Mutating a minibinder against archaeal FolD

The target was the archaeal bifunctional protein FolD, an enzyme of folate metabolism. Its site combined hydrophobic helix and loop surfaces with several charged side chains, and the binder was a helical protein of 85 residues. All structures and binding outcomes described here were computed predictions rather than measurements.

Target sequence: MTAKEINGRKIASELKIKIAKEVEGLKSKYKKTPKITTIIIGNDSSSELYLRLRDKACNEVGIISNHLEFKEDITEKKVLENISNLNNDKNVHGILIQLPLPAHLSQTKLINAIDSRKDVEGLHPYNIGKTLNGDEYIVPITPLSVLTILEHEKTELKGKNVVIINHSNHVGKPLAALMLNRNATVTICHVFTKDLKKHTMTADVLISATGINKLINSDFIKNGATIIDVGIINTKDGICGDVDYKSTIIKAGKITPVPGGVGPVTVACSLINMIKTFKNCVDENE

Starting binder: MDFLKEIKKLLKQVSKAIKNGDSKKVLKLLGRANKLEKRAEKEIDDREEYNQFESYLYVLLLRVQLYFKFYASDEFRRRRRRRRR

Computed backbone of the complex, before any changes:
Amino acid sequence: MTAKEINGRKIASELKIKIAKEVEGLKSKYKKTPKITTIIIGNDSSSELYLRLRDKACNEVGIISNHLEFKEDITEKKVLENISNLNNDKNVHGILIQLPLPAHLSQTKLINAIDSRKDVEGLHPYNIGKTLNGDEYIVPITPLSVLTILEHEKTELKGKNVVIINHSNHVGKPLAALMLNRNATVTICHVFTKDLKKHTMTADVLISATGINKLINSDFIKNGATIIDVGIINTKDGICGDVDYKSTIIKAGKITPVPGGVGPVTVACSLINMIKTFKNCVDENE
Amino acid sequence: MDFLKEIKKLLKQVSKAIKNGDSKKVLKLLGRANKLEKRAEKEIDDREEYNQFESYLYVLLLRVQLYFKFYASDEFRRRRRRRRR
Repeated sequence: MTAKEINGRKIASELKIKIAKEVEGLKSKYKKTPKITTIIIGNDSSSELYLRLRDKACNEVGIISNHLEFKEDITEKKVLENISNLNNDKNVHGILIQLPLPAHLSQTKLINAIDSRKDVEGLHPYNIGKTLNGDEYIVPITPLSVLTILEHEKTELKGKNVVIINHSNHVGKPLAALMLNRNATVTICHVFTKDLKKHTMTADVLISATGINKLINSDFIKNGATIIDVGIINTKDGICGDVDYKSTIIKAGKITPVPGGVGPVTVACSLINMIKTFKNCVDENE
Repeated sequence: MDFLKEIKKLLKQVSKAIKNGDSKKVLKLLGRANKLEKRAEKEIDDREEYNQFESYLYVLLLRVQLYFKFYASDEFRRRRRRRRR
């Protein structure tokens, strides 16, 4: 029996419908429209694409998406002052910083300066720490996207072996916390892991974000495993992920494709975080 | 214009630039992706054709986003090594 292909575009579309309904309910309840502000530093046409797509996604669900633009030579002090102003603005419910930043600006300092309650990306240390402690609310978008897929697929995690091939601060580590909080047995693998197959063969759920073409084939998985491919690789034959899709679908139970898997879901998950930051701003006295 | 062909070509070029660590080239190619998406939104009438184009666009965007998050961290470590010398 071949694996079920997990349709990330369909999941994202279904989520956006639910998100739009929730936003409409929140507008009615609080008489306020969720509003996020993206900080852009530098007059770079490359940032325009991300902004237009974010604006479109927000508009589709009823969220106001504003831009705060600065010239590339702005000082870090001035950016921090503007972040402080946004933190204190009761009409701004979420804050994003568009990457890349000019070299003289510290990404860490700017992220840490964002009010953790308005942290749409989920990368503020406070939110990471809460996630680790099991007090999840704002979760980094890519880990949230993986969790969202697993929940949509009704994947049982309690007592299951979850293997994560990535140990970054923005994907692997917070994802491991999410799985551990759901009582999975979690193994984190990475470039220094010896005998990768030994670990991946145990996985009921295998999550790979290595960027190594077809690293994971049928020899790396057990029968019926759920495979989440966060990798993105371009080959002569087109776009693929970490997983050798052809060989793996024969043995896996469920598998995400590339394209059409995790990517579309990340857009919906950014909107979910915007709802959460809005709720942080309006639910404070309840 | 064959928008699927063009976005796949652009994604290949982005992937090569990322492999080479050429951040300036990545940004230039992202600017070309912006122009291509503007044309696609205006010129593609068929909803399913646009959805296919958009799927590849999402791959390109996620790849670039992950690159800059990783590159910033990697570049910081490289800079510290150079200063120690």

Initially, the binder's first helix met target Asn234 and Ile239, while its second lay along the target helix bearing Glu48, Leu49, Tyr50 and Arg52. Its third spanned the site, reaching target Arg9, Pro100, Ile232 and Val267. Each trial mutated the best binder so far, called the template.

Trial 1 made Gly31→Lys and Ser55→Asp, and predicted binding was improved. In the second helix, Lys31 rested against target Ser45 and Ser46, which glycine had only grazed. In the third, Asp55 turned a hydrogen bond with target Arg9 into a salt bridge and also met target Pro259. Pairing opposite charges and filling space both plausibly helped, though their effects could not be separated. This design became the template.

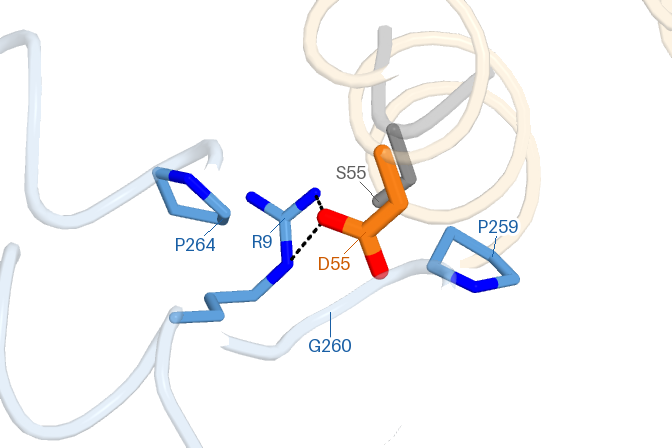
Ser55→Asp beside target Arg9 and Pro259, with the old side chain gray, the new one orange and target residues blue. Dashes in these pictures mark polar contacts in a single prediction; the text follows the consensus of the predictions, so the two can differ.

Trial 2 combined Asn34→Leu, Gln65→His and Arg78→Glu. Predicted affinity decreased sharply. Leu34 stayed against target Glu48 and Leu49 but could not make asparagine's hydrogen bonds to Glu48 and Arg52. His65 kept the backbone hydrogen bond to target Tyr50, and position 78, in the fourth helix, had no lasting contact either way. The lost bonds were a visible cost, but not a proven cause. The template was kept.

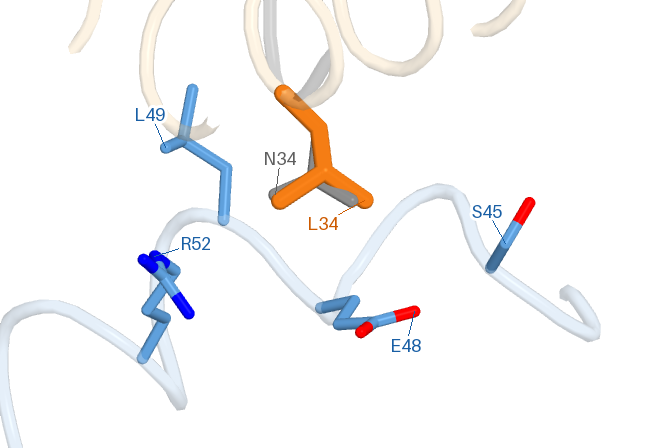
Asn34→Leu near target Glu48, Leu49 and Arg52.

With Leu27→Trp, Glu37→Tyr and Arg63→Ser in trial 3, the modelled interaction got much weaker. Binder positions 27 and 63 kept their partners. Tyr37 lay against target Leu49, Arg52 and Leu53 but gave up the salt bridge to Arg52, which also lost its hydrogen bonds to binder Asn34. Added bulk seemed a poor exchange for this polar network, and the mutations were dropped.

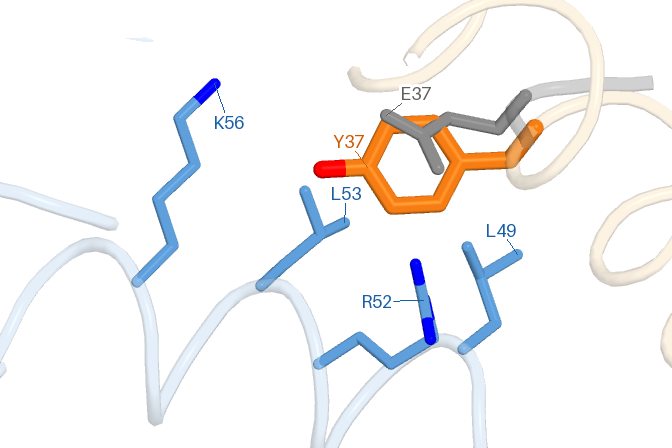
Glu37→Tyr among target Leu49, Arg52, Leu53 and Lys56.

Trial 4 introduced Glu54→Asp, Tyr56→Phe and Phe68→Val, which reduced predicted binding. Asp54 lost the salt bridge to target Arg9, perhaps because its side chain was shorter. Phe56 exchanged target Pro259 for Gly238 and Ile239, while Val68 still met target Leu99 and Pro100, though with less hydrophobic surface to offer. None was retained.

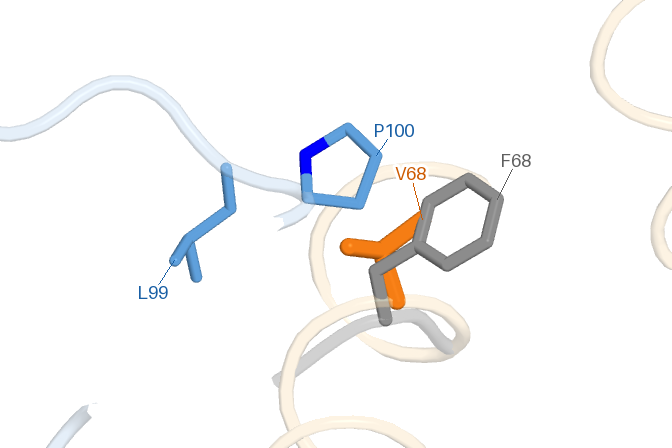
Phe68→Val by target Leu99 and Pro100, with the old binder overlaid on the new pose.

In trial 5, Tyr58→Arg, Leu61→Phe and Arg63→Val were expected to hurt greatly. Tyr58 had covered target Gly263, Pro264 and Val267; arginine left that nonpolar patch and sat near target Lys16, where like charges probably repelled. Phe61 traded target Leu49 for Leu53 and lost its backbone hydrogen bond to target Tyr50. Val63 remained on target Ile232. The template stood.

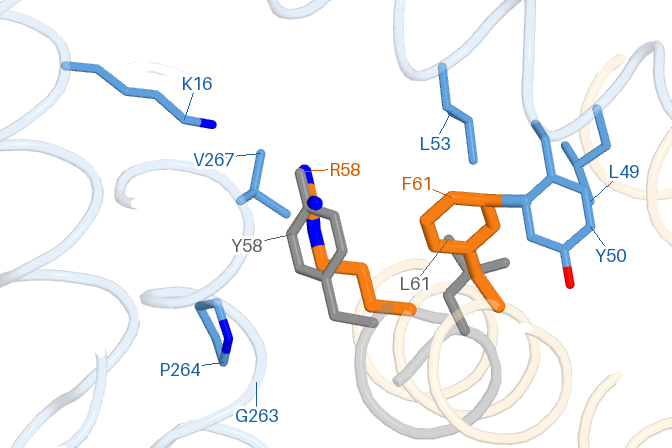
Tyr58→Arg and Leu61→Phe with target Lys16, Leu49, Tyr50 and Val267.

Trial 6 tested Ser15→Thr, Leu57→Gln and Phe68→Met, and predicted affinity fell steeply. Thr15 only brushed target Asn234, and polar Gln57 largely lost leucine's hold on target Leu53, a partner likely to prefer a hydrophobic neighbour. Met68 preserved the contacts with target Leu99 and Pro100. The whole binder also shifted, making blame hard to assign, and the design was set aside.

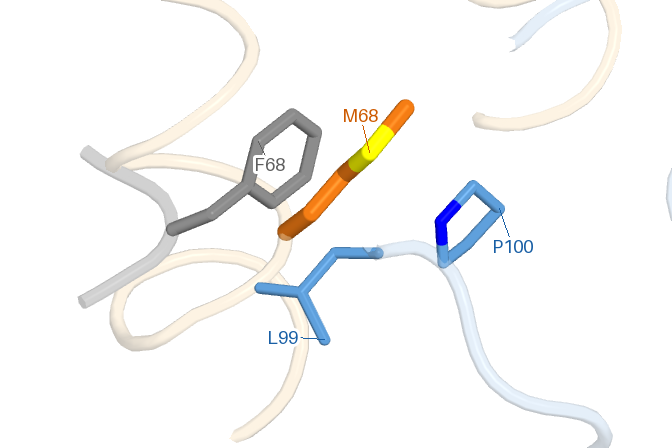
Phe68→Met next to target Leu99 and Pro100.

Glu54→Ala, Val64→Leu and Gln65→Ile followed in trial 7, leaving predicted binding greatly reduced. Alanine removed a salt bridge to target Arg9. At target Tyr50, Leu64 made less contact than valine, Ile65 touched the residue without the former backbone hydrogen bond, and binder Leu61 lost its backbone bond too. Disturbing both polar anchors may explain the drop. The template did not change.

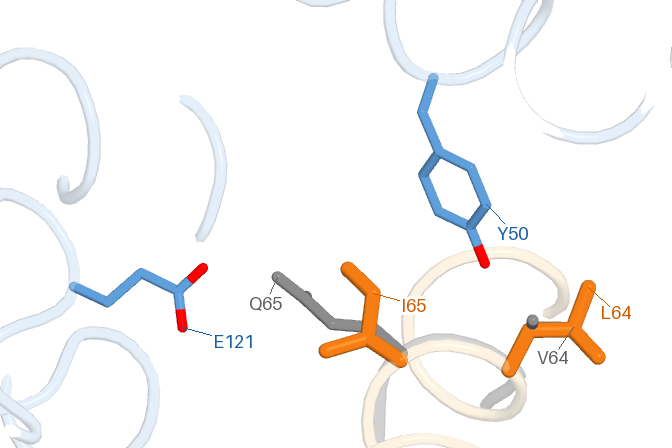
Gln65→Ile and Val64→Leu near target Tyr50 and Glu121.

Trial 8 brought Ser15→Trp, Leu57→Phe and Ser73→Ala, and the modelled interaction got far weaker. Trp15 extended from target Asn234 onto Ile232 and Ile233, Phe57 reached target Leu49 as well as Leu53, and binder loop position 73 stayed marginal. However, the binder moved, and its Asn34 lost contact with target Glu48. The larger rings may have gained local contacts at the expense of overall fit. These mutations were discarded.

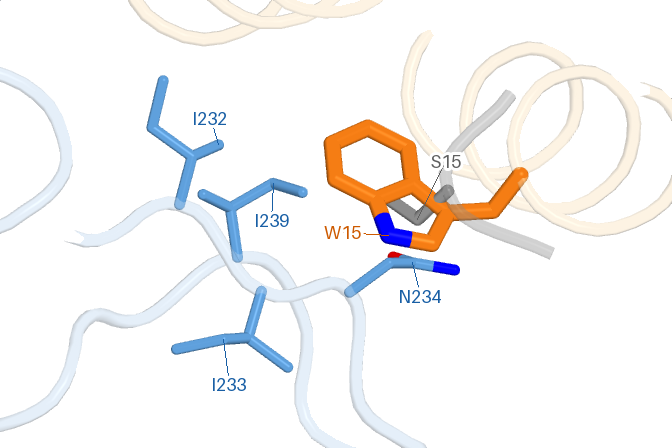
Ser15→Trp beside target Ile232, Ile233, Asn234 and Ile239.

Trial 9 made Val59→Leu, Lys69→Met and Tyr71→Leu in the third helix. Predicted affinity increased. Leu59 presented a larger side chain to the same target residues, Ile232, Val258 and Pro259. Met69 gave up target Leu123 and a salt bridge to target Glu121, but kept His170 and gained Leu99. Position 71 had no persistent contact before or after. Better hydrophobic fit may have outweighed the lost charge pair, and all three mutations entered the template.

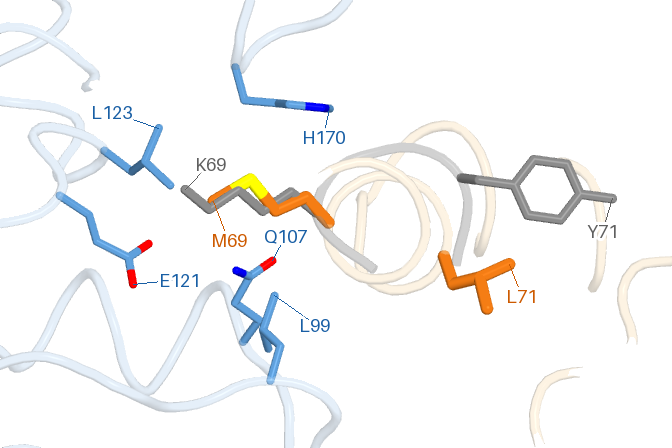
Lys69→Met and Tyr71→Leu with target Leu99, Glu121 and His170.

In trial 10, Leu11→Phe, Tyr56→Asn and Tyr58→Ile made the modelled interaction stronger. Where Leu11 had reached only target Ile239, Phe11 also covered Ile232, Ile233 and Asn234, suggesting that a broad ring suited this isoleucine-rich loop. Asn56 met target Ile239 instead of Pro259, and Ile58 kept target Gly263 and Val267 while releasing Pro264. All three were carried forward, with the credit shared.

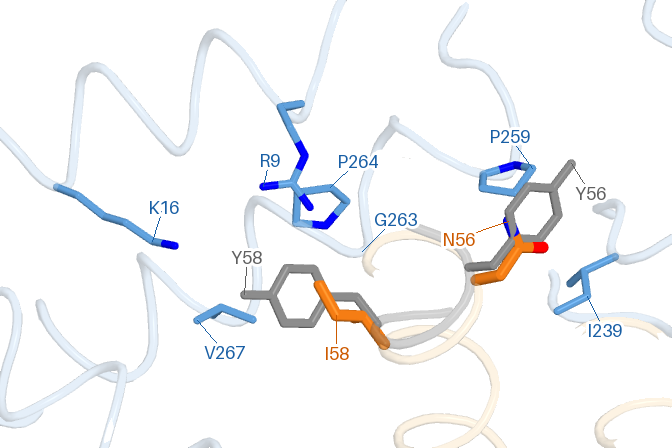
Tyr58→Ile and Tyr56→Asn near target Ile239, Pro259, Gly263 and Val267.

Trial 11 combined Lys8→Ile, Asn34→Leu and Val64→Ile, and predicted binding was essentially unchanged. Ile8 still met target Gly238, and Ile64 remained at the fringe of target Tyr50. Leu34 again lost the hydrogen bonds to target Glu48 and Arg52. Those bonds therefore seemed dispensable or compensated here, a warning against blaming them alone for trial 2. The template was retained.

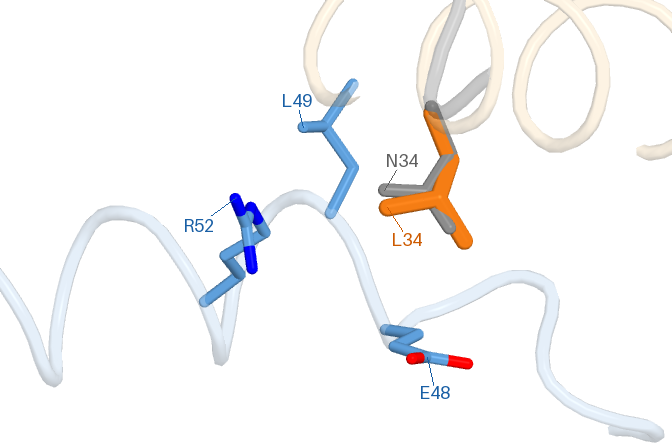
Asn34→Leu alongside target Glu48, Leu49 and Arg52.

After Phe11→Leu, Glu37→Gln and Asn56→Tyr in trial 12, predicted affinity decreased. Leu11 reached only Ile239 on the target loop, Gln37 replaced the salt bridge to target Arg52 with a hydrogen bond, and Tyr56 returned from target Ile239 to Pro259. Less loop coverage and the missing charge were both plausible costs. The template stayed in place.

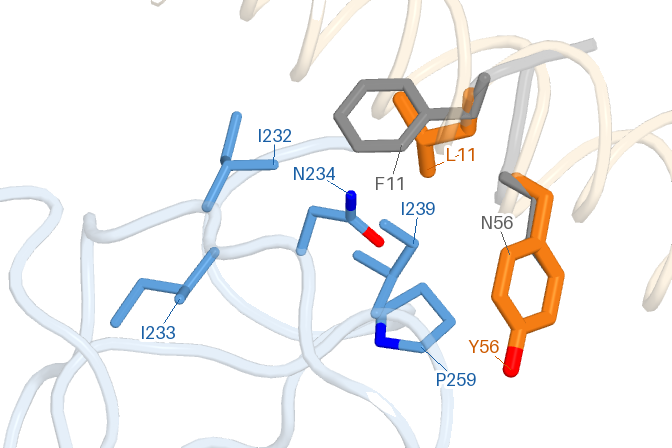
Phe11→Leu and Asn56→Tyr with target Ile232, Asn234, Ile239 and Pro259.

Trial 13 introduced Asn51→Trp, Leu59→Trp and Leu61→Tyr, together expected to hurt severely. Trp51 stayed against target Arg9, and Trp59 added target Val258, Val262 and Gly263 to its partners. Tyr61 gained target Leu53 and a hydrogen bond to target Arg54, but lost Leu49 and the backbone bond to Tyr50, just as Phe61 had. That repetition suggested an aromatic ring fitted poorly at position 61, although neither trial isolated it. Nothing was kept.

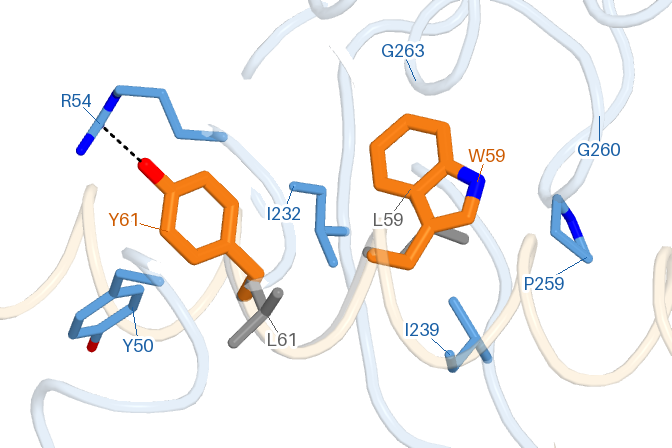
Leu59→Trp and Leu61→Tyr among target Tyr50, Arg54, Ile232 and Pro259.

Trial 14 tested Phe11→Asn, Ile58→Val and Gln65→Phe, and the modelled interaction got weaker. Small, polar Asn11 lost all of phenylalanine's steady loop contacts; the binder shifted, and its Lys8, Lys12 and Ser15 also came off that loop. Val58 added target Pro264 and Phe65 added target Glu121, apparently too little to offset a loosened first helix. The template remained.

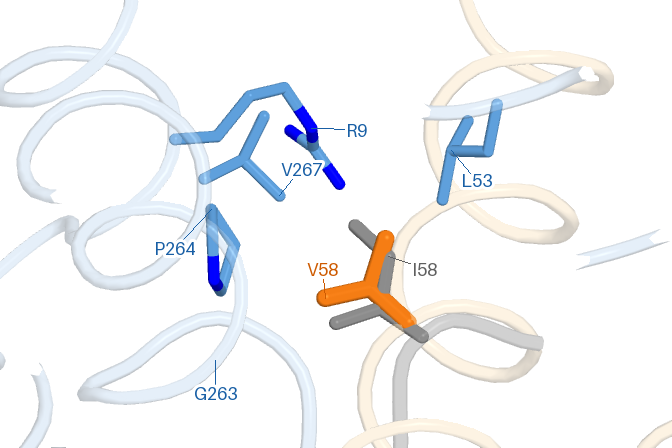
Ile58→Val beside target Gly263, Pro264 and Val267.

In trial 15, Lys38→Arg, Asn56→Tyr and Ile58→Tyr reduced predicted binding. Arg38 lost the salt bridge to target Glu48 while staying near positive target Arg52, probably an unfavorable balance. Tyr56 added target Pro259, Tyr58 exchanged target Gly263 for Pro264, and binder Phe11 slipped off target Ile233. These mutations were not adopted.

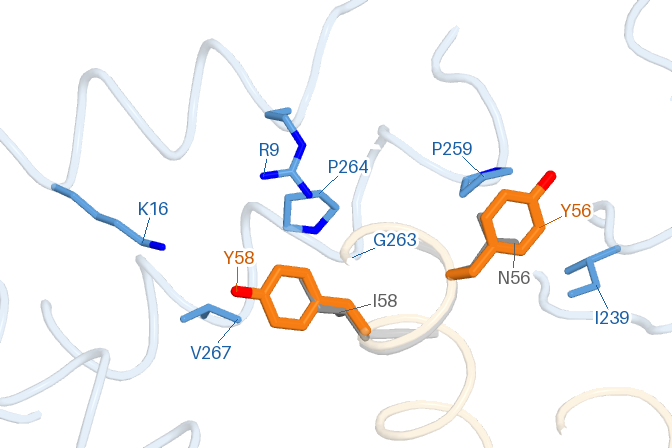
Ile58→Tyr and Asn56→Tyr near target Ile239, Pro259, Pro264 and Val267.

The best design was the template from trial 10, with a confidently modelled interface and much better predicted binding than the start. It carried Leu11→Phe, Gly31→Lys, Ser55→Asp, Tyr56→Asn, Tyr58→Ile, Val59→Leu, Lys69→Met and Tyr71→Leu.

Final binder: MDFLKEIKKLFKQVSKAIKNGDSKKVLKLLKRANKLEKRAEKEIDDREEYNQFEDNLILLLLRVQLYFMFLASDEFRRRRRRRRR

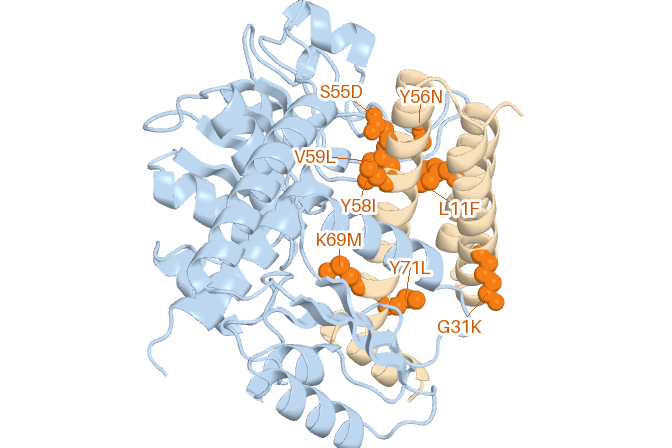
The final complex, with the target pale blue, the binder pale orange and side chains that differ from the start as orange spheres.

Because mutations came in groups, the preferences at single positions are inferences. The predictions favored a hydrophobic face on the third helix: Leu57 and Leu61 against the target helix around Leu49, Ile58 on target Val267, Leu59 on target Ile232 and Pro259, and Phe68 and Met69 around target Leu99. They also favored aromatic Phe11, together with compact Asn56, at the target loop bearing Ile239.

Around that face, they favored complementary charges: binder Asp55 for target Arg9, Glu37 for target Arg52, Lys31 for target Asp44 and Lys38 for target Glu48, with the backbone hydrogen bonds from binder positions 61 and 65 to target Tyr50 intact. They disfavored designs with a positive charge at position 58, polar side chains at 11 or 57, replacements of Glu54 or Gln65, or large rings at 15, 37, 57, 59 or 61, even when those rings added contacts.